The starting design was a 66-residue helical minibinder, modelled against a cytoplasmic protein from Desulfobulbaceae, or possibly one domain of it.

Target sequence: MNMAPEHLEIEYPCLWQYRLIGEDEDRLRAALAECVDPARCTIGRGHVSTGGHYLSLVVDLTVDSEEERLRLYQRLAAHPHIRMVL

Starting binder sequence: RDILEKFQQAAENLKKKNILYFISEEEFEDLIDLIKQESKDYKGEEKELVKNFISLIKKLFKEYKQ

Backbone model:
């Protein structure tokens, strides 16, 4: 008889994705580097708004715990050059 | 997965930064466009959360303009 898994929550480490929205790609990349070591991240361009005022960066990295995931979110979202984190 | 958390945090951060107060209508519409592009594959509850978020920030922007 198998034993049912006791996990009812996200298992860590896990690959997580943040989408950073801002006005300037170079400033978004610099802001990311102020918050986390870029060597830990896979970074790609997302979308550009139709009017060209905003763009997104797609940032994937492995996070080791829920605490790290939430702390990084808060740091990114508080940065002046990151207008929004999705 | 954590879509509700994302939008709750985004709303709080927009309030803190007053970004909607300082941007033009053109810039705001462009921001909405980008949010829609970023969320185009959302379904079900996630789609409703995005819709509600967009409605909220549109209401906030209109209040700042009036």
């Amino acid at each position: 008889m198998n034993m049912a898994p006791e996990h009812l929550e996200i298992e860590y480490p896990c690959l997580w994705q943040y989408r950073l929205i801002g006005e300037d790609e170079d400033r978004l990349r610099a802001a990311l580097a102020e918050c986390v070591d870029p060597a830990r991240c896979t970074i790609g361009r997302g979308h550009v708004s139709t009017g060209g005022h905003y763009l997104s960066l797609v940032v994937d990295l492995t996070v080791d715990s829920e605490e790290e995931r939430l702390r990084l979110y808060q740091r990114l979202a508080a940065h002046p050059h990151i207008r929004m984190v999705l | 997965r954590d879509i509700l958390e994302k939008f709750q945090q985004a709303a709080e951060n927009l309030k803190k930064k007053n970004i909607l107060y300082f941007i033009s209508e053109e810039e705001f519409e462009d921001l909405i466009d980008l949010i829609k592009q970023e969320s185009k594959d959302y379904k079900g509850e996630e789609k409703e959360l995005v819709k509600n978020f967009i409605s909220l920030i549109k209401k906030l922007f209109k209040e700042y303009k009036q």

Binder helix 1 lay against target W16, Y73, A77, M84 and L86. Helix 3 ran along the target loop from V48 to Y54 and reached the strand residues R19, I21, H47 and S56. All structures, and all judgements of whether binding rose, fell or held, were computed rather than measured. Each mutant was built on and compared with the best design so far, called the working design, and only swaps that improved on it were kept.

For E38->L, no effect on affinity was expected. The glutamate, in helix 3, had formed a salt bridge with target R19 and hydrogen bonds to H47 and S56. Leucine instead rested against target I21 and H47, while binder D41 and Y42 took up hydrogen bonds to H47 and R19, respectively. These new contacts may have offset the loss.

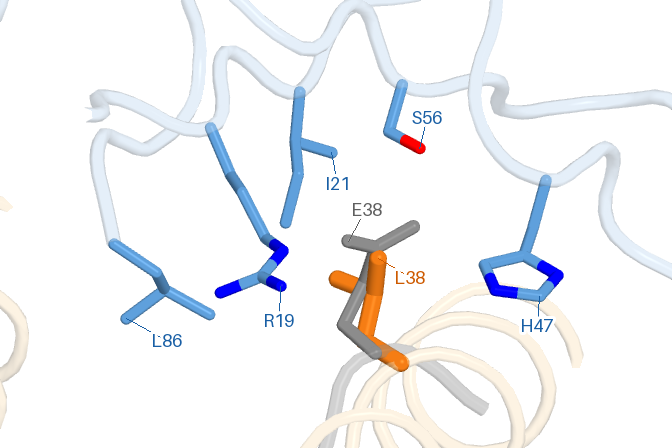
E38->L beside target R19, I21, H47 and S56, with the old side chain in gray, the new one in orange and target residues in blue. Only one of the repeated predictions is pictured each time, with dashes for its possible hydrogen bonds; the text counts only contacts that most of the models share.

When the binder took on E38->K, its engagement with the target was predicted to be severely impaired. Lysine lost the glutamate's polar contacts and placed a positive charge near target R19. Since leucine had been tolerated, repulsion was a likelier cause than the missing salt bridge alone.

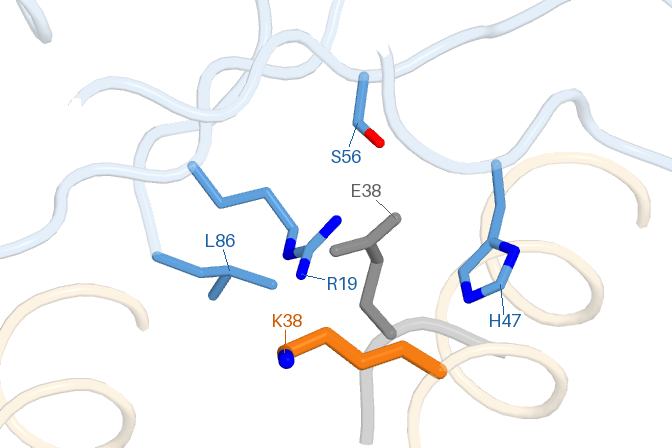
E38->K beside target R19, H47, S56 and L86.

The Q37->K mutant was modelled to be about as good a binder as the working design. Like glutamine, this helix 3 lysine lay against target H47 and hydrogen-bonded to the V48 backbone. An added hydrogen bond to target T50 brought no evident benefit.

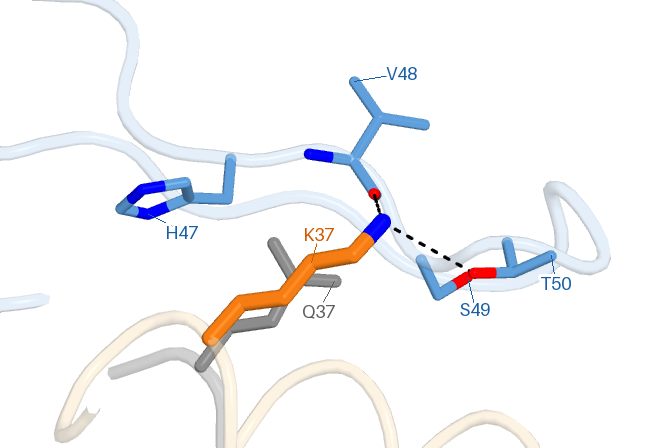
Q37->K with target H47, V48, S49 and T50.

The predicted effect of D30->N on affinity was detrimental. From helix 3, the aspartate had hydrogen-bonded to target S49 and H53 and to the loop backbone from T50 through H53. Asparagine kept most of this network but lost the bond to T50. Backbone NH groups in such a loop can cradle a carboxylate, so a neutral amide was probably a poorer match despite its similar shape.

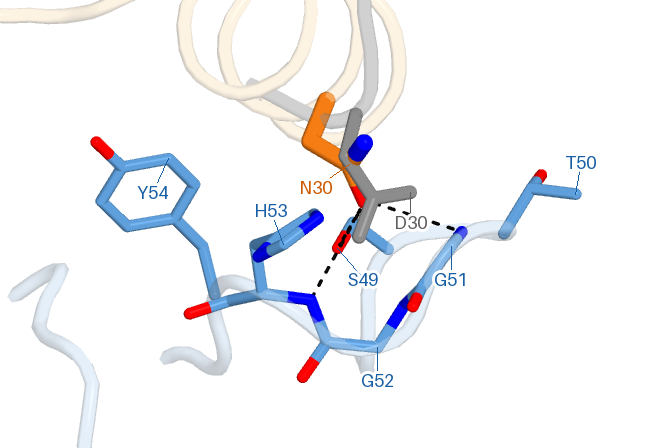
D30->N at the target loop from S49 to Y54.

With E38->F, engagement was expected to be preserved. The ring gave up the glutamate's salt bridge and hydrogen bonds but spread across target R19, I21, H47, S56 and L86. As with leucine, nonpolar contact appeared able to stand in for polar bonding on these strands.

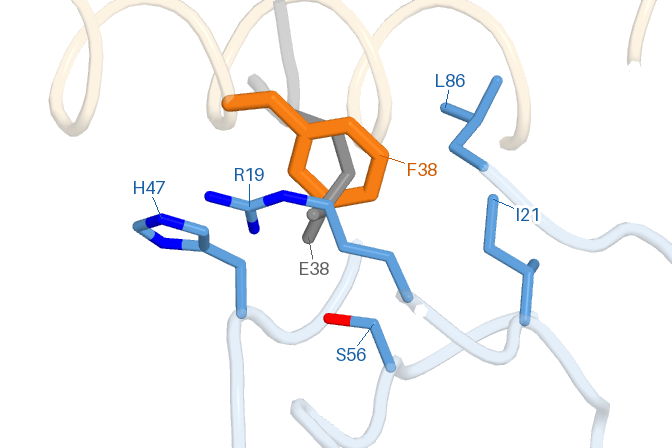
E38->F among target R19, I21, H47, S56 and L86.

The D30->V mutant was predicted to be a far worse binder than the working design. It could not be placed reliably on the target, so its contacts were unknown. Valine's side chain cannot supply the aspartate's hydrogen bonds to the loop, and its branching suits helices poorly; either might have contributed.

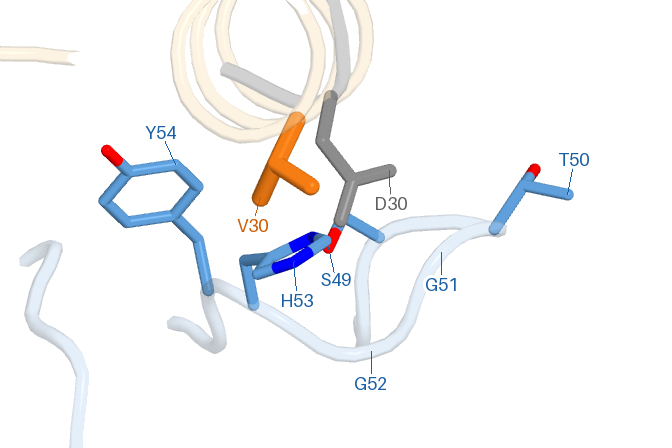
D30->V, superimposed on the earlier design's pose, with target S49 to Y54.

For K17->T/K40->S, the computed effect on affinity was negligible. Both swaps lay in binder loops. K17 had hydrogen-bonded to the backbone of target A77, H79 and I82, whereas threonine made no lasting contact, and position 40 had none before or after. The K17 bonds thus seemed dispensable, at least in this pairing.

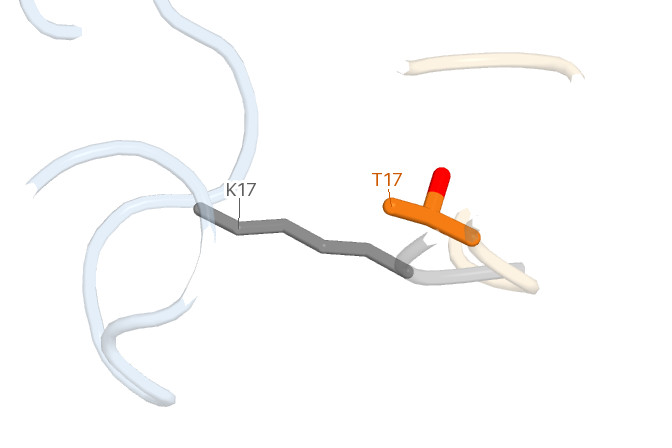
K17->T, with the old binder superimposed on the new pose and no target residue near enough to draw.

Once the binder took on R1->S, its engagement was predicted to be enhanced, and this mutant became the working design. Neither arginine nor serine at the binder's N-terminus held a persistent contact with the target, so the contacts did not explain the gain.

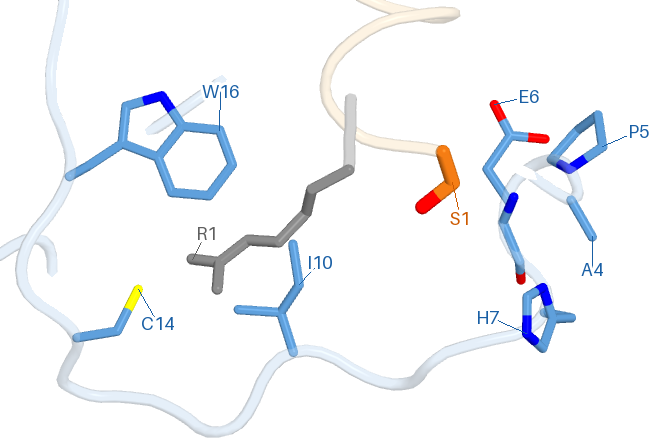
R1->S with target A4 to H7, I10, C14 and W16.

The D2->I mutant was modelled as a better binder than the working design and replaced it, with S1 retained. At the start of helix 1, both side chains leaned on target W16, but a hydrocarbon probably suited the indole ring better than a carboxylate, which is costly to remove from water. Elsewhere, binder E27 gained contact with target Y54.

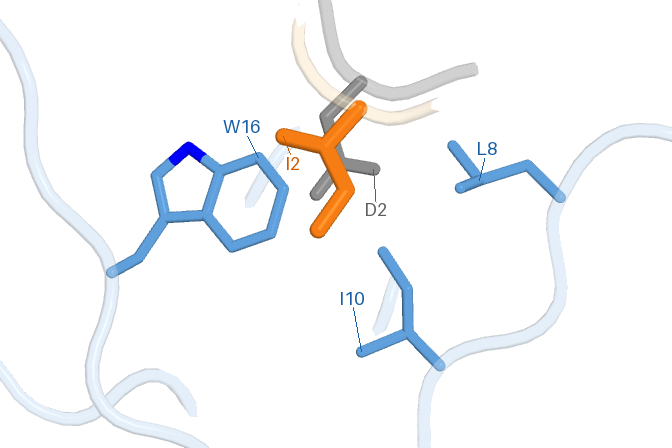
D2->I with target L8, I10 and W16.

The expected effect of F7->R/L31->I on affinity was strongly detrimental. In helix 1, arginine still touched target L86, but brought a charge to a nonpolar contact formerly made by phenylalanine. In helix 3, isoleucine kept the leucine's contact with target Y54 but no longer reached M84. Either swap could have disrupted this hydrophobic patch, and their effects could not be separated.

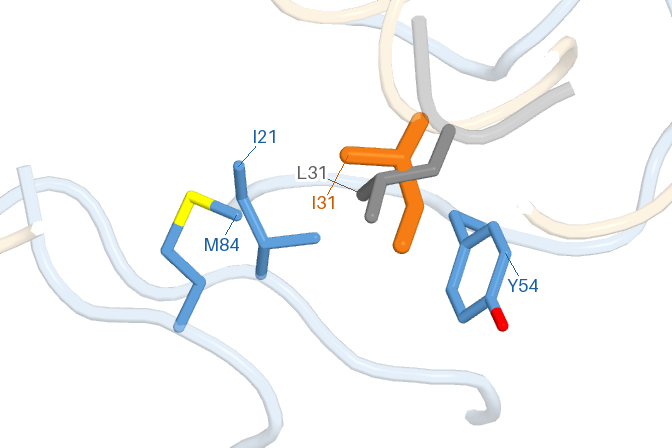
L31->I with target I21, Y54 and M84.

With D30->H, engagement was predicted to be greatly impaired. Histidine sat against target G51, H53 and Y54 but made none of the aspartate's hydrogen bonds, and binder E26 and L34 lost contact with target H53 and S49, respectively. The bulky ring apparently could not settle into the loop as the carboxylate had.

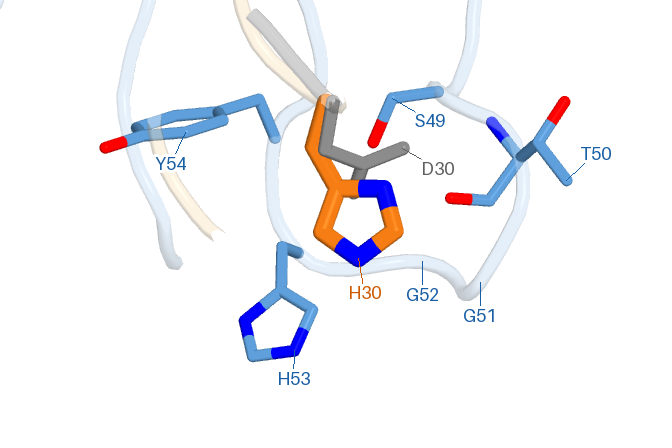
D30->H alongside target S49 to Y54.

The L34->K mutant was computed to be a worse binder than the working design. This helix 3 leucine had nestled among target I21, H47, V48, S49, Y54 and L55. Lysine kept much of that contact and added hydrogen bonds to target S56 and the H47 backbone, but these probably did not repay the cost of partly burying a charge. Farther away, the salt bridge from binder E5 to target R69 was lost.

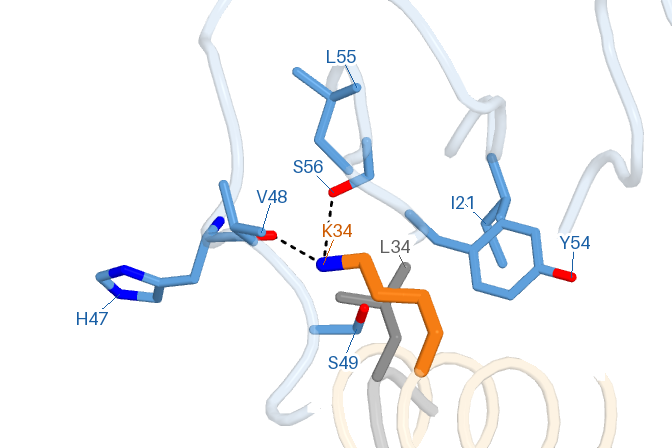
L34->K among target I21, H47, S49, Y54, L55 and S56.

For D33->T, little or no effect on affinity was expected. The helix 3 aspartate had hydrogen-bonded to both the side chain and the backbone of target T50. Threonine retained the backbone bond and packed against the same residue, suggesting that a negative charge was unnecessary here.

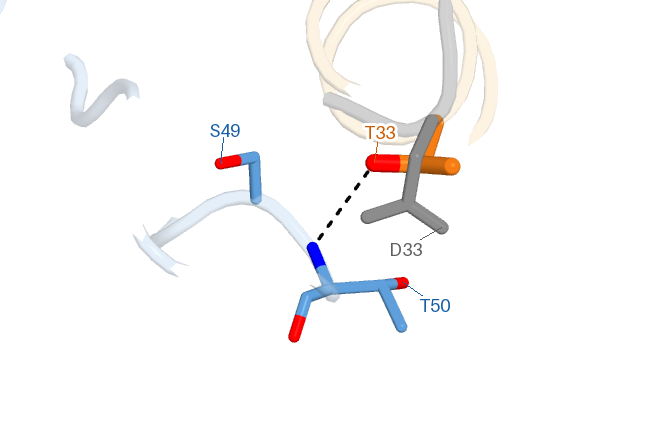
D33->T beside target S49 and T50.

When the binder took on N13->D/K17->I, its predicted engagement fell sharply. In helix 1, N13 had hydrogen-bonded to the backbone of target A77, whereas aspartate bonded to Y73 instead. Isoleucine lost the lysine's backbone bonds and only grazed target R83. The earlier tolerance of threonine at position 17 cast suspicion on the aspartate, whose charge would suit the carbonyls at the end of the target helix poorly, but a penalty from isoleucine could not be excluded.

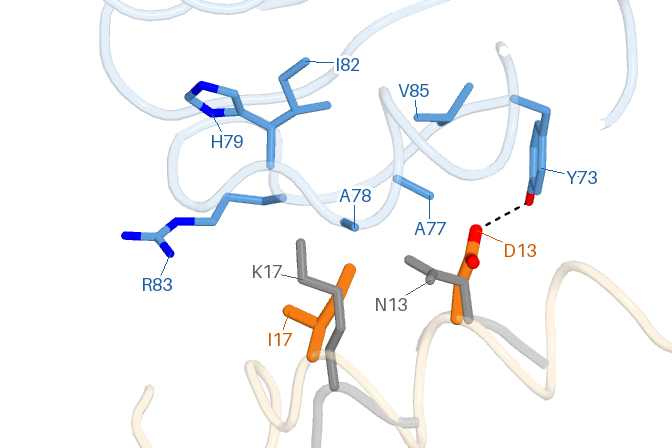
N13->D/K17->I with target Y73, A77, H79, I82 and R83.

The I23->L mutant was predicted to bind about as well as the working design. From this binder loop, either isomer merely brushed target Y54, so the change in branching probably had little to act on.

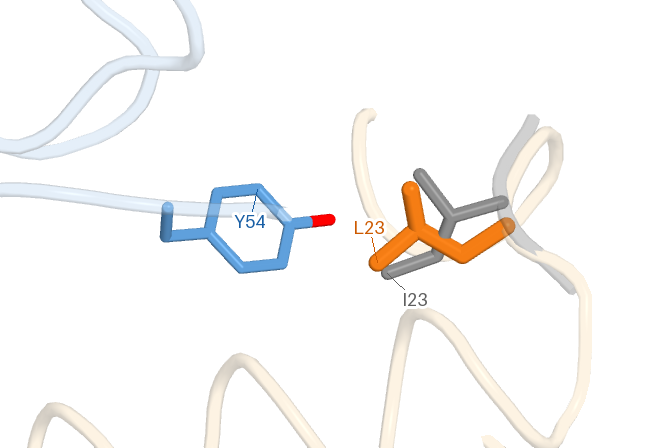
I23->L near target Y54.

The modelled effect of K17->S/L34->I on affinity was essentially neutral. Serine gave up the lysine's bonds to the target backbone, again suggesting that they were optional. Isoleucine lost contact with target V48 but stayed against I21, H47, S49, Y54 and L55, keeping the site nonpolar.

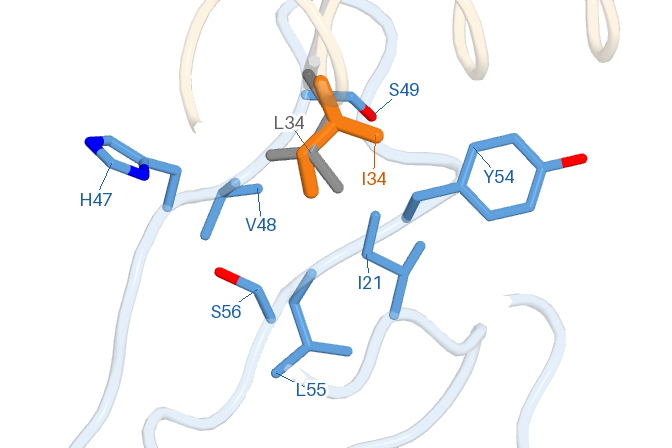
L34->I among target I21, H47, V48, S49, Y54 and L55.

With D30->L, engagement was expected to be impaired. Leucine lay against target T50, H53 and Y54 without the aspartate's hydrogen bonds. The penalty was milder than for valine or histidine, but every replacement pointed to a loop that preferred a small, negatively charged acceptor.

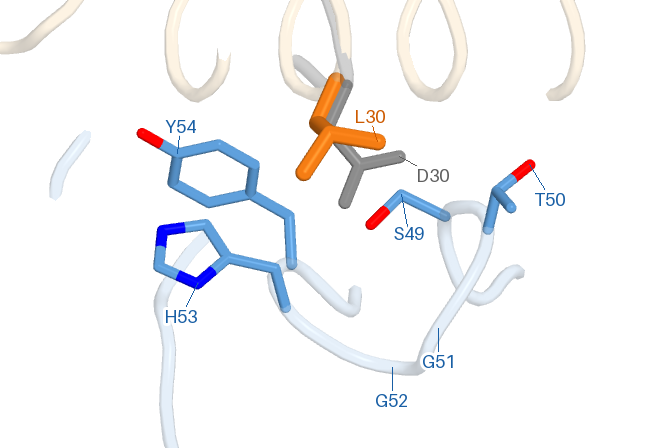
D30->L next to target S49 to Y54.

The Q9->L/I19->F mutant was predicted to be a better binder than the working design, and both swaps were carried forward. Leucine in helix 1 kept the glutamine's contacts with target Y73, and phenylalanine in helix 2 lay against target R83, as isoleucine had. Nearby, binder N13 exchanged its hydrogen bond to the target A77 backbone for one to Q74. Leucine may have offered the tyrosine a better nonpolar surface, and an aromatic ring can stack with arginine, but neither swap was tested alone.

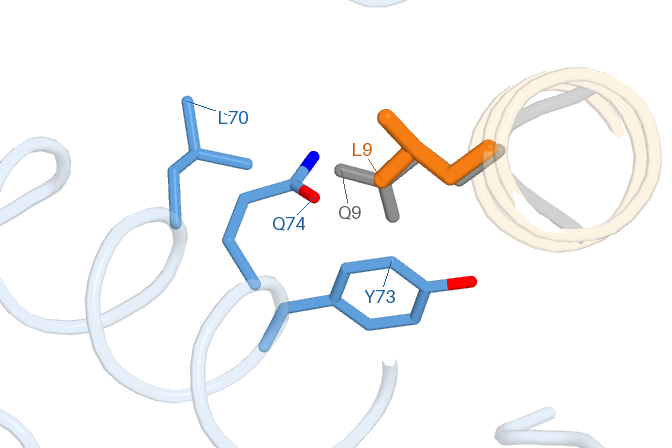
Q9->L with target L70, Y73 and Q74.

For L34->A, no appreciable effect on affinity was expected, and leucine was retained. Alanine only skimmed target I21, S49 and Y54, where leucine had packed extensively. Binder E38 gained contact with target I21, perhaps compensating in part, although the contacts did not fully explain this tolerance. The result suggested that lysine's penalty here had come from its charge more than from the loss of leucine.

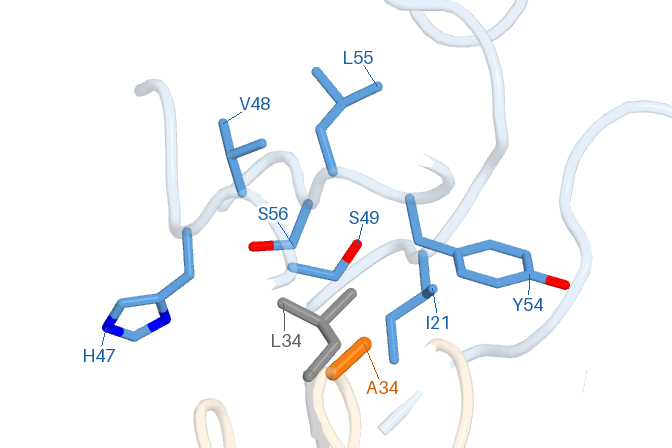
L34->A among target I21, H47, V48, S49, Y54 and L55.

The best design overall carried R1->S/D2->I/Q9->L/I19->F. It was predicted to bind far better than the starting design, and its interface was modelled with confidence.

Final binder sequence: SIILEKFQLAAENLKKKNFLYFISEEEFEDLIDLIKQESKDYKGEEKELVKNFISLIKKLFKEYKQ

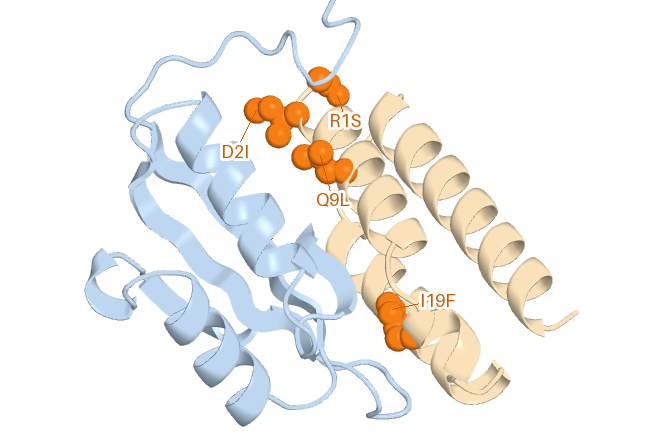
The whole final complex, with the target in pale blue, the binder in pale orange and the side chains changed from the start as orange spheres.

Against this target, the predictions most clearly favored aspartate at binder position 30, hydrogen-bonded into the target loop from S49 to H53; even asparagine fell short. They also favored isoleucine over aspartate at position 2, against target W16, and the pairing of binder L9 and F19 against target Y73 and R83. Serine was preferred to arginine at position 1, for no evident structural reason. Binder F7 and L31, facing target L86 and Y54, were best left in place, as was N13 near target A77, although that evidence came only from paired swaps.

Other binder positions were more permissive in the models. Position 38 accepted glutamate, leucine or phenylalanine, position 34 accepted nonpolar side chains as small as alanine, and positions 33 and 37 accepted threonine and lysine, respectively. Position 17 tolerated small polar residues in the pairs tried. The predictions argued against replacing D30, placing a positive charge at position 38 beside target R19 or at position 34 beside target I21, and introducing either F7->R/L31->I or N13->D/K17->I.